# Pairing a minibinder with the exposed strands of a clostridial acetyltransferase

An exposed β-strand edge poses a double chemical problem. Its backbone amides and carbonyls need hydrogen-bond partners in a precise geometry, while the side chains beside them need a surface of matching shape and polarity. The site on this acetyltransferase from Clostridia consisted mostly of short strands and their connecting loops, with aliphatic residues interspersed among polar ones.

Target sequence: MNDWEKLQNGLLYNDVAPELFARRVTAKQLFRSYNGTDDSQAAYRRELMEKMFHEVGDEVLIEPMFQCEFGVNITIGSHVYINFGCTILDCAEVTIGNHVLIGPNAGIYAVNHCLDPEKGQTEGAFPSRFI

Starting sequence of the 77-residue minibinder: MIEIEIRDGRLRITIDDGAALNEFRLVVQPYRDEDPDEPPLLKVSVKSELDTPEVRALRAQAERLEEEARRRREAAR

Modelled complex:
Amino acid sequence: MNDWEKLQNGLLYNDVAPELFARRVTAKQLFRSYNGTDDSQAAYRRELMEKMFHEVGDEVLIEPMFQCEFGVNITIGSHVYINFGCTILDCAEVTIGNHVLIGPNAGIYAVNHCLDPEKGQTEGAFPSRFI
Amino acid sequence: MIEIEIRDGRLRITIDDGAALNEFRLVVQPYRDEDPDEPPLLKVSVKSELDTPEVRALRAQAERLEEEARRRREAAR
Repeated sequence: MNDWEKLQNGLLYNDVAPELFARRVTAKQLFRSYNGTDDSQAAYRRELMEKMFHEVGDEVLIEPMFQCEFGVNITIGSHVYINFGCTILDCAEVTIGNHVLIGPNAGIYAVNHCLDPEKGQTEGAFPSRFI
Repeated sequence: MIEIEIRDGRLRITIDDGAALNEFRLVVQPYRDEDPDEPPLLKVSVKSELDTPEVRALRAQAERLEEEARRRREAAR
């Protein structure tokens, strides 16, 4: 079982494994492209959200800047508004329902299944960058 | 408003239909000692400069979830 499969199954995983790094690179490319758009590019924003997230419903507006860990563990329903500066660290599954409003600078961090935070954080494990 | 579930060792966070969430940061971090078969403990943090009923409810839920995780760990031993 590779480390991506371990992560998806809630098992302890190597946070710096090459396949996780590659998936983070892909996610960063997608949300950085998204953050470079303006409001006239609604169709392109839609395309990027469909590539970035596991699922995304209709009538979803996310204000740049948006950031995520992988993106593919995020599911978003329909009629959702997410204001500026949202960060979703989807090291586990995050589902946003329908008719949801999220205000500015919100953070949802579904963080690593690691050793005790005290042991893991101090022993050189790959740390969460935003906790 | 927000549902936090661990099932078969897998964490899932759900923002319920119709939720309206203001400026907040939610951190959910399951963690284990060396035995991967034990139910995980949880660290659930809610950071917000607002003191709204919604933020207070989320903080109360965070406390309940941490306690529930401890109880599941103890029951499994």

Nothing was measured in the laboratory: all structures and outcomes here were computed predictions.

In the starting model, the binder's second strand ran along target Glu93 to Gly97, the following loop tracked target Asn98 to Pro104, and the third strand paired with target Gly107 to Val111. Every mutation was made in the binder, on the best design so far, called the reference.

## 1. Leu21Ser

Leu21, in the binder's loop, made backbone hydrogen bonds with target Leu101 and Gly103. The predicted interface after Leu21Ser was far less stable, and the starting design remained the reference.

Serine lost those bonds and only grazed the target, while binder Ile13 and Ile15 also gave up some hydrophobic contact. Since serine has the same backbone groups as leucine, the larger side chain probably helped hold the loop in position for pairing.

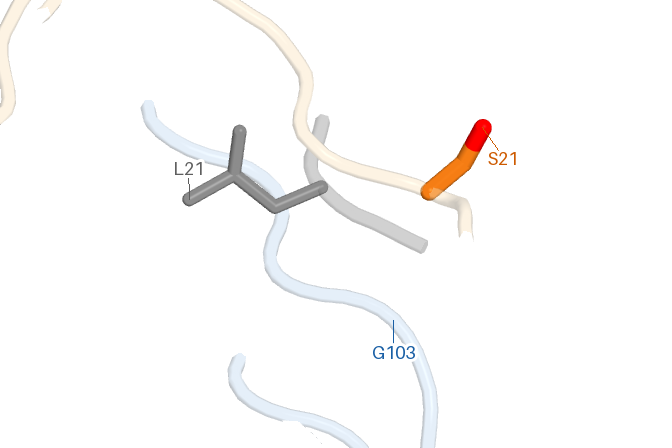
Leu21Ser near target Gly103, with the old binder laid onto the new pose, the old side chain in gray, the new one in orange and the target residue in blue. The close-ups each come from a single predicted structure, whose polar contacts are dashed; only those that persist from model to model count as bonds in the text.

## 2. Ile13Val + Phe24Gly

Besides pairing through their backbones, second-strand Ile13 lay against target Ile108 and Ala110, and third-strand Phe24 against target Ala106 and Ile108. With both mutations, binding was expected to fall far below that of the reference.

Both positions kept their backbone bonds but lost their packing. Stripping hydrophobic cover from around target Ile108 was the likely cost, although the share of each mutation was unresolved.

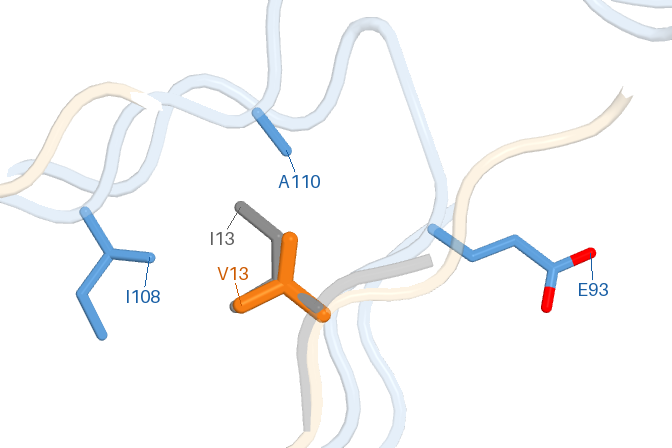
Ile13Val with target Glu93, Ile108 and Ala110.

## 3. Asp17Asn + Phe24Pro

Loop residue Asp17 touched target Asn98 and hydrogen-bonded to its backbone, while Phe24 paired with target Gly107 and contacted the residues on either side. Predicted affinity showed a large decline from the reference.

The binder could not be placed reliably, so no new contacts could be read. Proline lacks an amide hydrogen and fits poorly within strands, making it the chemical suspect, but it was not tested alone.

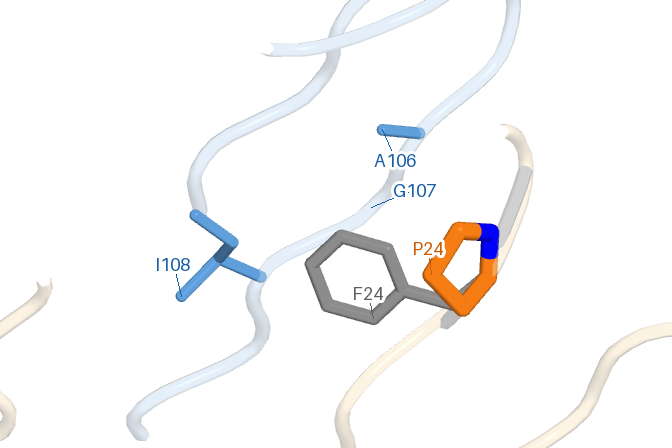
Phe24Pro with target Ala106, Gly107 and Ile108.

## 4. Asp33Glu

Asp33, in the loop after the third strand, only brushed target Lys119. For the Asp33Glu design, modelled binding was on par with the reference, and the mutation was not kept.

The longer side chain formed a salt bridge with Lys119 but also approached the negatively charged target Asp116. Attraction and repulsion may have cancelled.

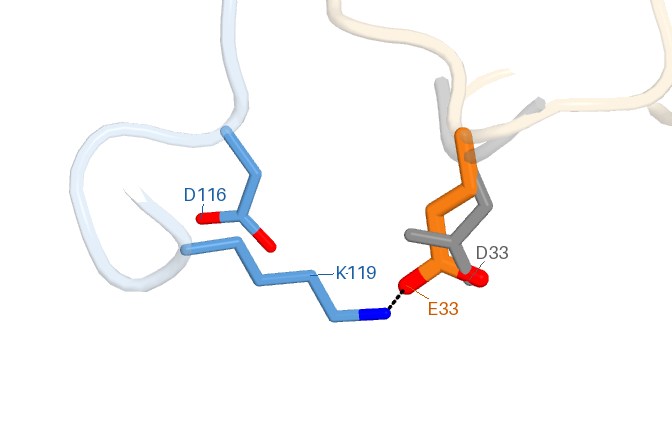
Asp33Glu with target Asp116 and Lys119.

## 5. Leu26Ile

Leu26, in the third strand, made backbone hydrogen bonds with target Gly107 and Tyr109. After Leu26Ile, the interface was predicted to be about as stable as before, so leucine stayed.

Isoleucine preserved the pairing and added contact with target Ile108, while binder Pro30 met target Asn112. The position apparently tolerated another aliphatic residue of equal size, though the extra contacts brought no evident benefit.

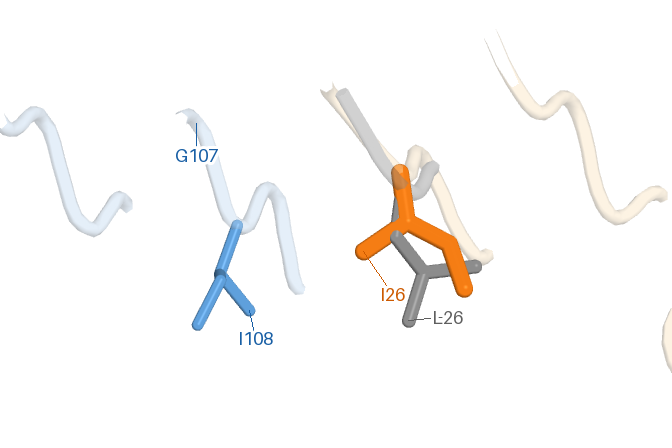
Leu26Ile with target Gly107 and Ile108.

## 6. Arg10Tyr + Asp17Ser

Second-strand Arg10 rested against target Asn9, and Asp17 bonded to the backbone of target Asn98. With this pair of mutations, binding was expected to decrease sharply relative to the reference.

Tyrosine made only glancing contact with target Gln8 and Asn9, whereas serine retained the interactions with Asn98. That suggested the loss of the long, flexible arginine mattered, but an effect of serine on the loop could not be excluded.

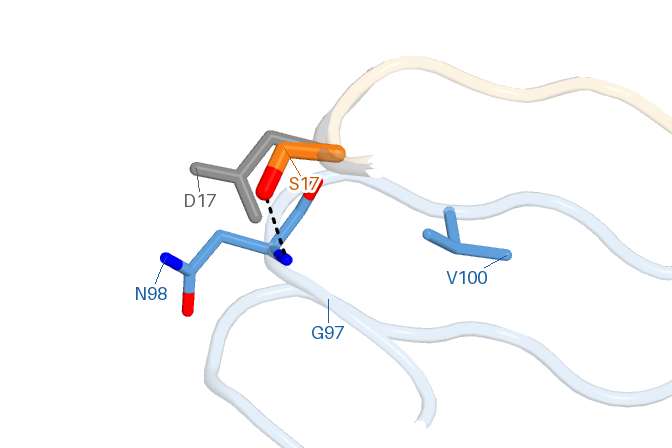
Asp17Ser with target Gly97, Asn98 and Val100.

## 7. Ile15Gln + Val28Phe

Second-strand Ile15 paired with target Thr95 and Gly97 and nestled among target Ile96, Val100 and Ile108. Third-strand Val28 paired with target Tyr109 and Val111. Computed affinity declined from that of the reference.

The binder shifted. Glutamine still touched Val100 and bonded to the backbone of target Leu101, but lost isoleucine's other contacts. Phenylalanine kept its pairing and reached target Ala110, while binder Leu11 lost contact with that residue and with target Ala92. A polar amide probably suited the aliphatic cluster poorly, and the ring may also have displaced Leu11.

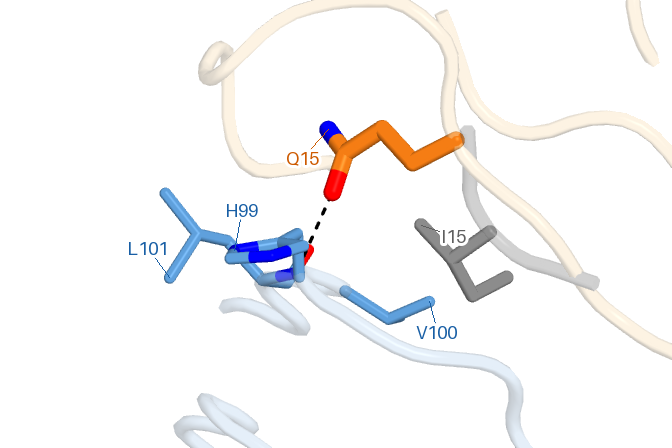
Ile15Gln with target His99, Val100 and Leu101, the old binder laid onto the new pose.

## 8. Leu26Tyr

Leu26 engaged target Gly107 and Tyr109 through its main chain. The Leu26Tyr design was predicted to bind more weakly than the reference.

Tyrosine kept these bonds without adding packing, and binder Phe24 lost contact with target Ile108. The bulky ring may have disturbed its neighbors on the strand, outweighing a new hydrogen bond from binder Arg10 to the backbone of target Gln8.

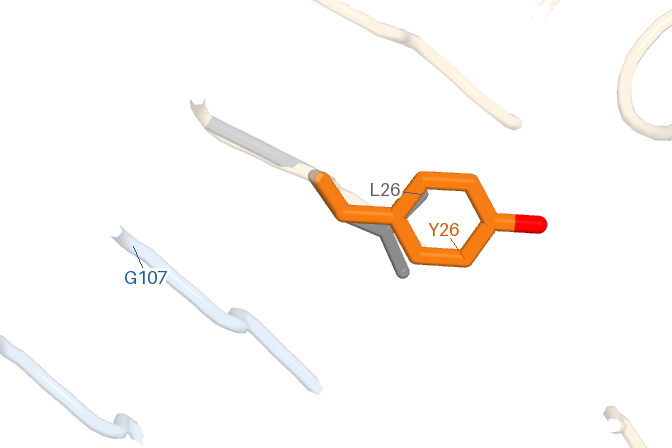
Leu26Tyr with target Gly107.

## 9. Ala19Glu

Loop residue Ala19 shared a backbone hydrogen bond with target Leu101. The modelled interface after Ala19Glu was about as stable as before, and the reference was unchanged.

The bond persisted, and farther along, binder Gln29 and Tyr31 touched target Cys114. The carboxylate found no partner, consistent with a position that contributed mainly through its backbone.

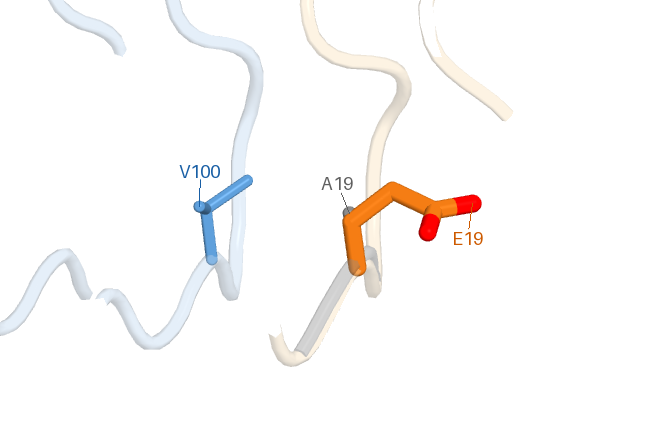
Ala19Glu with target Val100.

## 10. Ala20Val

Ala20, in the same loop, scarcely reached target Leu101. With Ala20Val, binding was expected to increase, and this design became the reference.

Valine settled against Leu101, and binder Leu21 gained contact with target Ile102, although binder Phe24 lost its packing with target Ala106 and Ile108. The added methyl groups probably gave the loop a closer hydrophobic fit along this target strand.

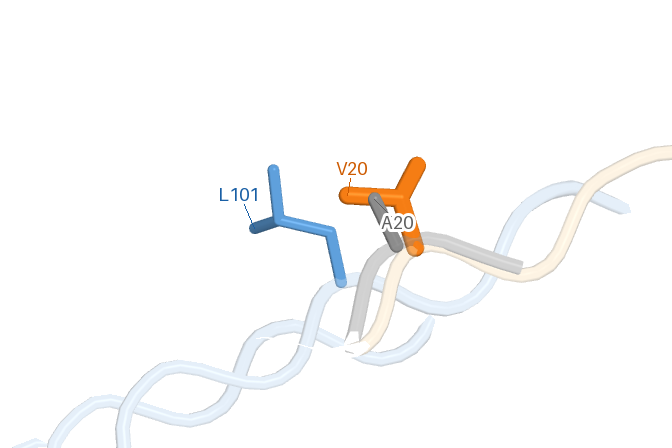
Ala20Val with target Leu101.

## 11. Leu26Phe

In the new reference, Leu26 still paired with target Gly107 and Tyr109. Predicted affinity for Leu26Phe dropped steeply, and the mutation was discarded.

The contacts were unchanged and did not explain the drop. Taken with the tyrosine and isoleucine designs, it suggested that this position accommodated aliphatic side chains better than aromatic rings.

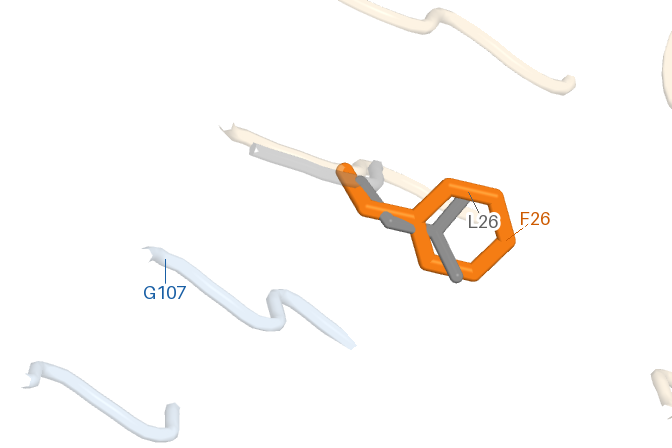
Leu26Phe with target Gly107.

## 12. Val28Ile

Val28 made backbone hydrogen bonds with target Tyr109 and Val111. The Val28Ile design had computed binding on par with the reference and was not carried forward.

The pairing survived, although binder Arg32 lost its hydrogen bond to the backbone of target Gly10. Both residues are β-branched and favor strands, which probably made the exchange easy to absorb.

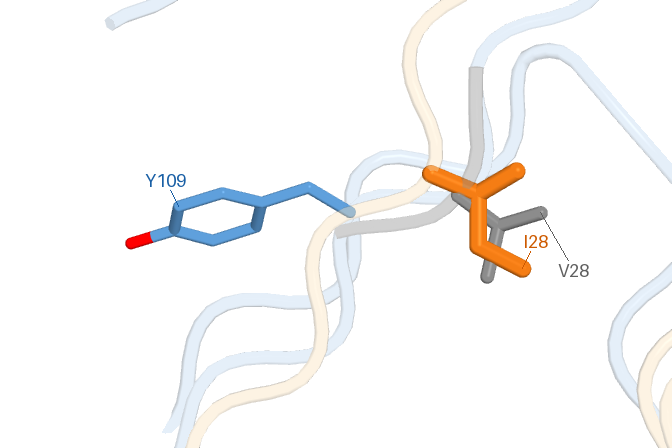
Val28Ile with target Tyr109.

## 13. Phe24Gly + Val27Leu

Phe24 now engaged only the backbone of target Gly107, and Val27, on the same strand, leaned against target Tyr109. After both mutations, the predicted interface was much less stable.

Glycine kept the backbone bond, and leucine touched target Val111 as well as Tyr109, so the contacts offered no explanation. Both designs containing Phe24Gly fared badly, perhaps because glycine loosened the strand, but neither isolated it.

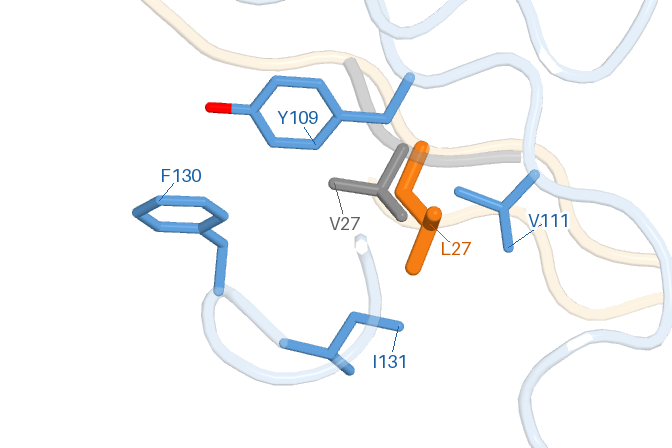
Val27Leu with target Tyr109, Val111, Phe130 and Ile131.

## 14. Asp17Asn + Asn22Gln

Within the loop, Asp17 touched target Asn98 and bonded to its backbone, while Asn22 skimmed target Gly103. With these mutations, binding was expected to rise above the reference, and both were carried forward alongside Ala20Val.

Asn17 kept the hydrogen bond, and Gln22 had no persistent target contact, so no new interaction accounted for the gain. Removing a charge may have made position 17 easier to bury, but either mutation could have been responsible. The result also strengthened the suspicion of proline in design 3.

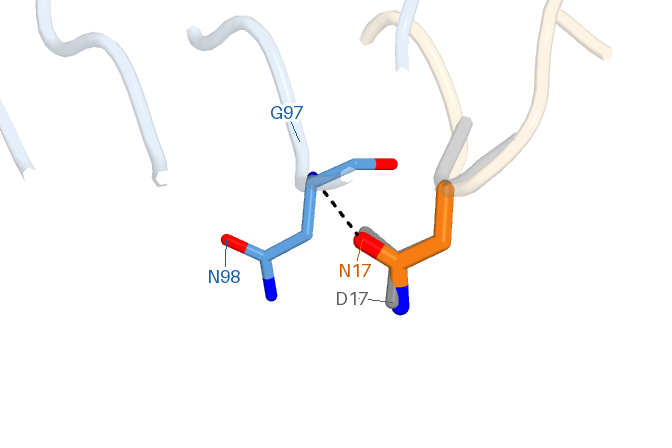
Asp17Asn with target Gly97 and Asn98.

## 15. Pro30Leu

Pro30, late in the third strand, made only faint contact with target Val111, Asn112 and His113. Predicted affinity improved with Pro30Leu, which joined the reference.

Leucine formed backbone hydrogen bonds with Val111 and His113. Binder Tyr31 gained packing against target His113, Leu115 and Ala125, while binder Ile13 lost contact with target Ala110. Replacing proline restored an amide hydrogen and freed the backbone, which probably let the strand pairing extend.

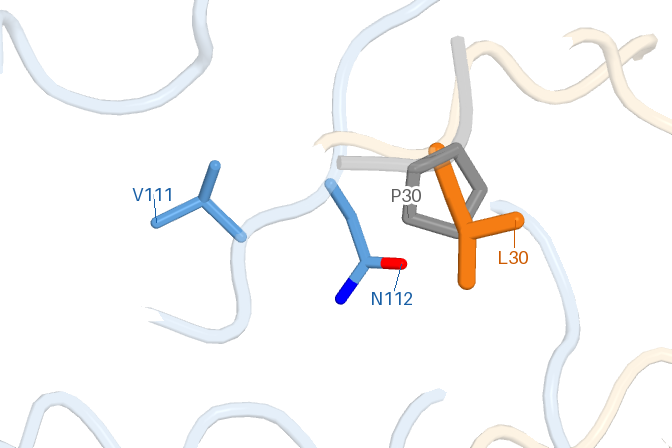
Pro30Leu with target Val111 and Asn112, the old binder laid onto the new pose.

## 16. Thr14Arg

Second-strand Thr14 sat against target Thr95. The Thr14Arg design was predicted to bind far more weakly than the reference, so threonine stayed.

Arginine hardly met Thr95. Binder Ile13 also lost contact with target Ile108, as did binder Asn17 with target Asn98. The compact, β-branched threonine may have steadied this whole stretch in a way that flexible arginine could not.

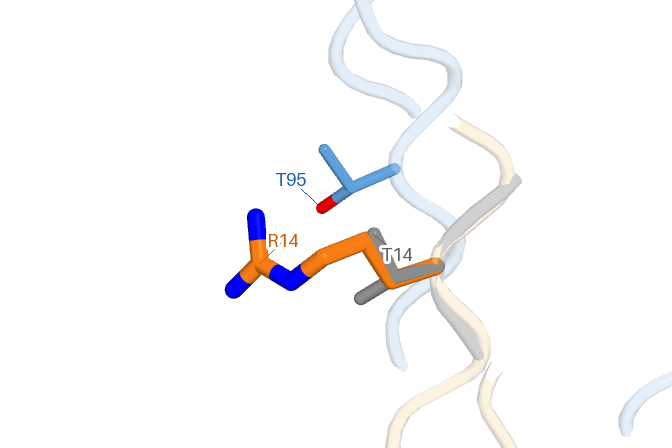
Thr14Arg with target Thr95.

## 17. Lys43Gly

Lys43, on the fourth strand, lightly touched target Thr122. The computed interface after Lys43Gly was about as stable as before, and the mutation was not adopted.

Glycine made no lasting target contact, suggesting that the peripheral lysine had contributed little.

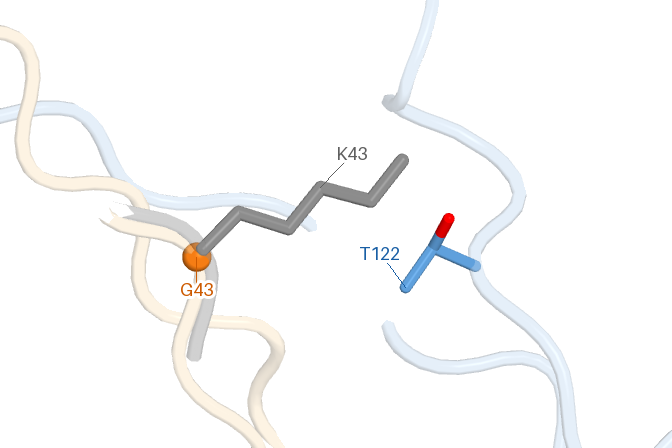
Lys43Gly with target Thr122.

## 18. Arg7Glu

Arg7, on the first strand, had no consistent contact with the target. With Arg7Glu, binding was expected to stay level with the reference, which was retained.

Glutamate likewise found no target partner. The position was probably too remote for a charge reversal to matter.

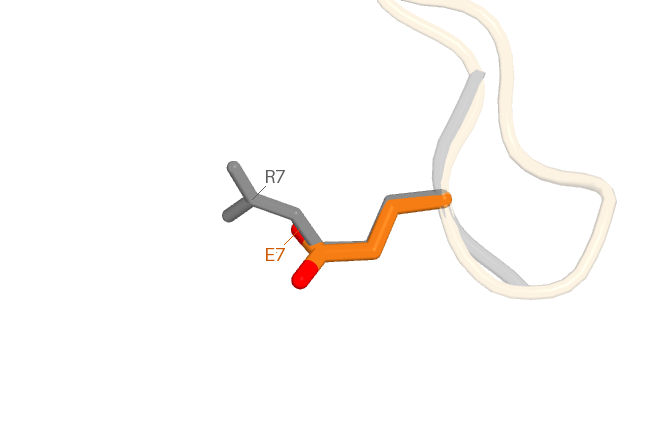
Arg7Glu, with no target residue close enough to be drawn.

## 19. Asn17Arg + Leu30Ile

Asn17 lay against target Asn98 and bonded to its backbone, and Leu30 paired with target Val111 and His113. Predicted affinity fell far below that of the reference, and neither mutation was kept.

Isoleucine preserved the pairing, but binder Tyr31 and Arg32 lost packing with target Ala125 and Asn112, respectively. Arg17 bonded to Asn98 only through its main chain, and binder Asp16 gained a bond to that residue as binder Gly18 lost one. A rearranged loop, a looser strand end or both could have caused the decline.

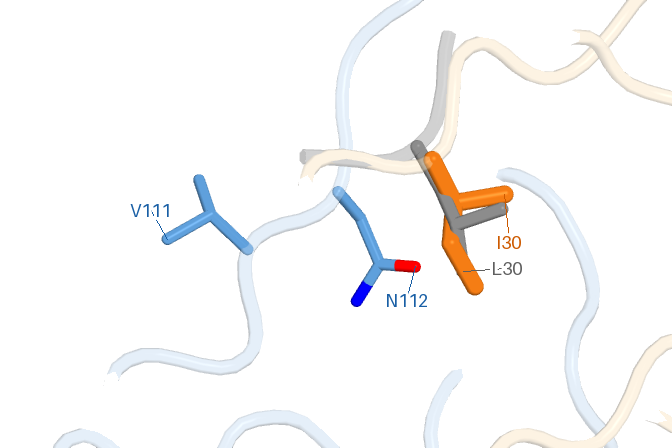
Leu30Ile with target Val111 and Asn112.

## The final design and what the predictions favored

The best design overall was design 15, carrying Asp17Asn + Ala20Val + Asn22Gln + Pro30Leu. Its interface was modelled with confidence, and its predicted binding was far better than that of the start.

Final sequence: MIEIEIRDGRLRITIDNGAVLQEFRLVVQLYRDEDPDEPPLLKVSVKSELDTPEVRALRAQAERLEEEARRRREAAR

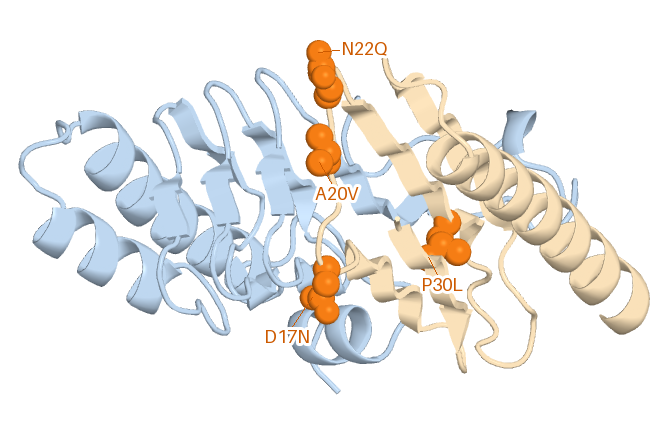
The whole final complex, with the target in pale blue, the binder in pale orange and the side chains that differ from the start as orange spheres.

The predictions favored extended backbone pairing, carried by binder positions 11, 13 and 15, loop positions 18, 19 and 21, and the even positions from 24 to 32. Aliphatic side chains accompanied it: binder Leu11, Ile13 and Ile15 covered the hydrophobic surface around target Ile108 and Ala110, while binder Val20 and Leu21 met target Leu101 and Ile102.

Elsewhere on the binder, the models favored threonine at 14, a compact polar residue such as asparagine at 17, leucine or isoleucine at 26, and valine or isoleucine at 28. Leucine at 30 extended the pairing, with Tyr31 lying against target His113 and Leu115.

The predictions argued against serine at binder position 21, aromatic rings at 26, arginine at 14 and proline at 30. Glycine or proline at 24 and glutamine at 15 also looked unfavorable, as did tyrosine at 10 and arginine at 17, though these appeared only in double mutants. Changes at the margins made little predicted difference, whereas the gains came in the loop and strand that followed the target's backbone.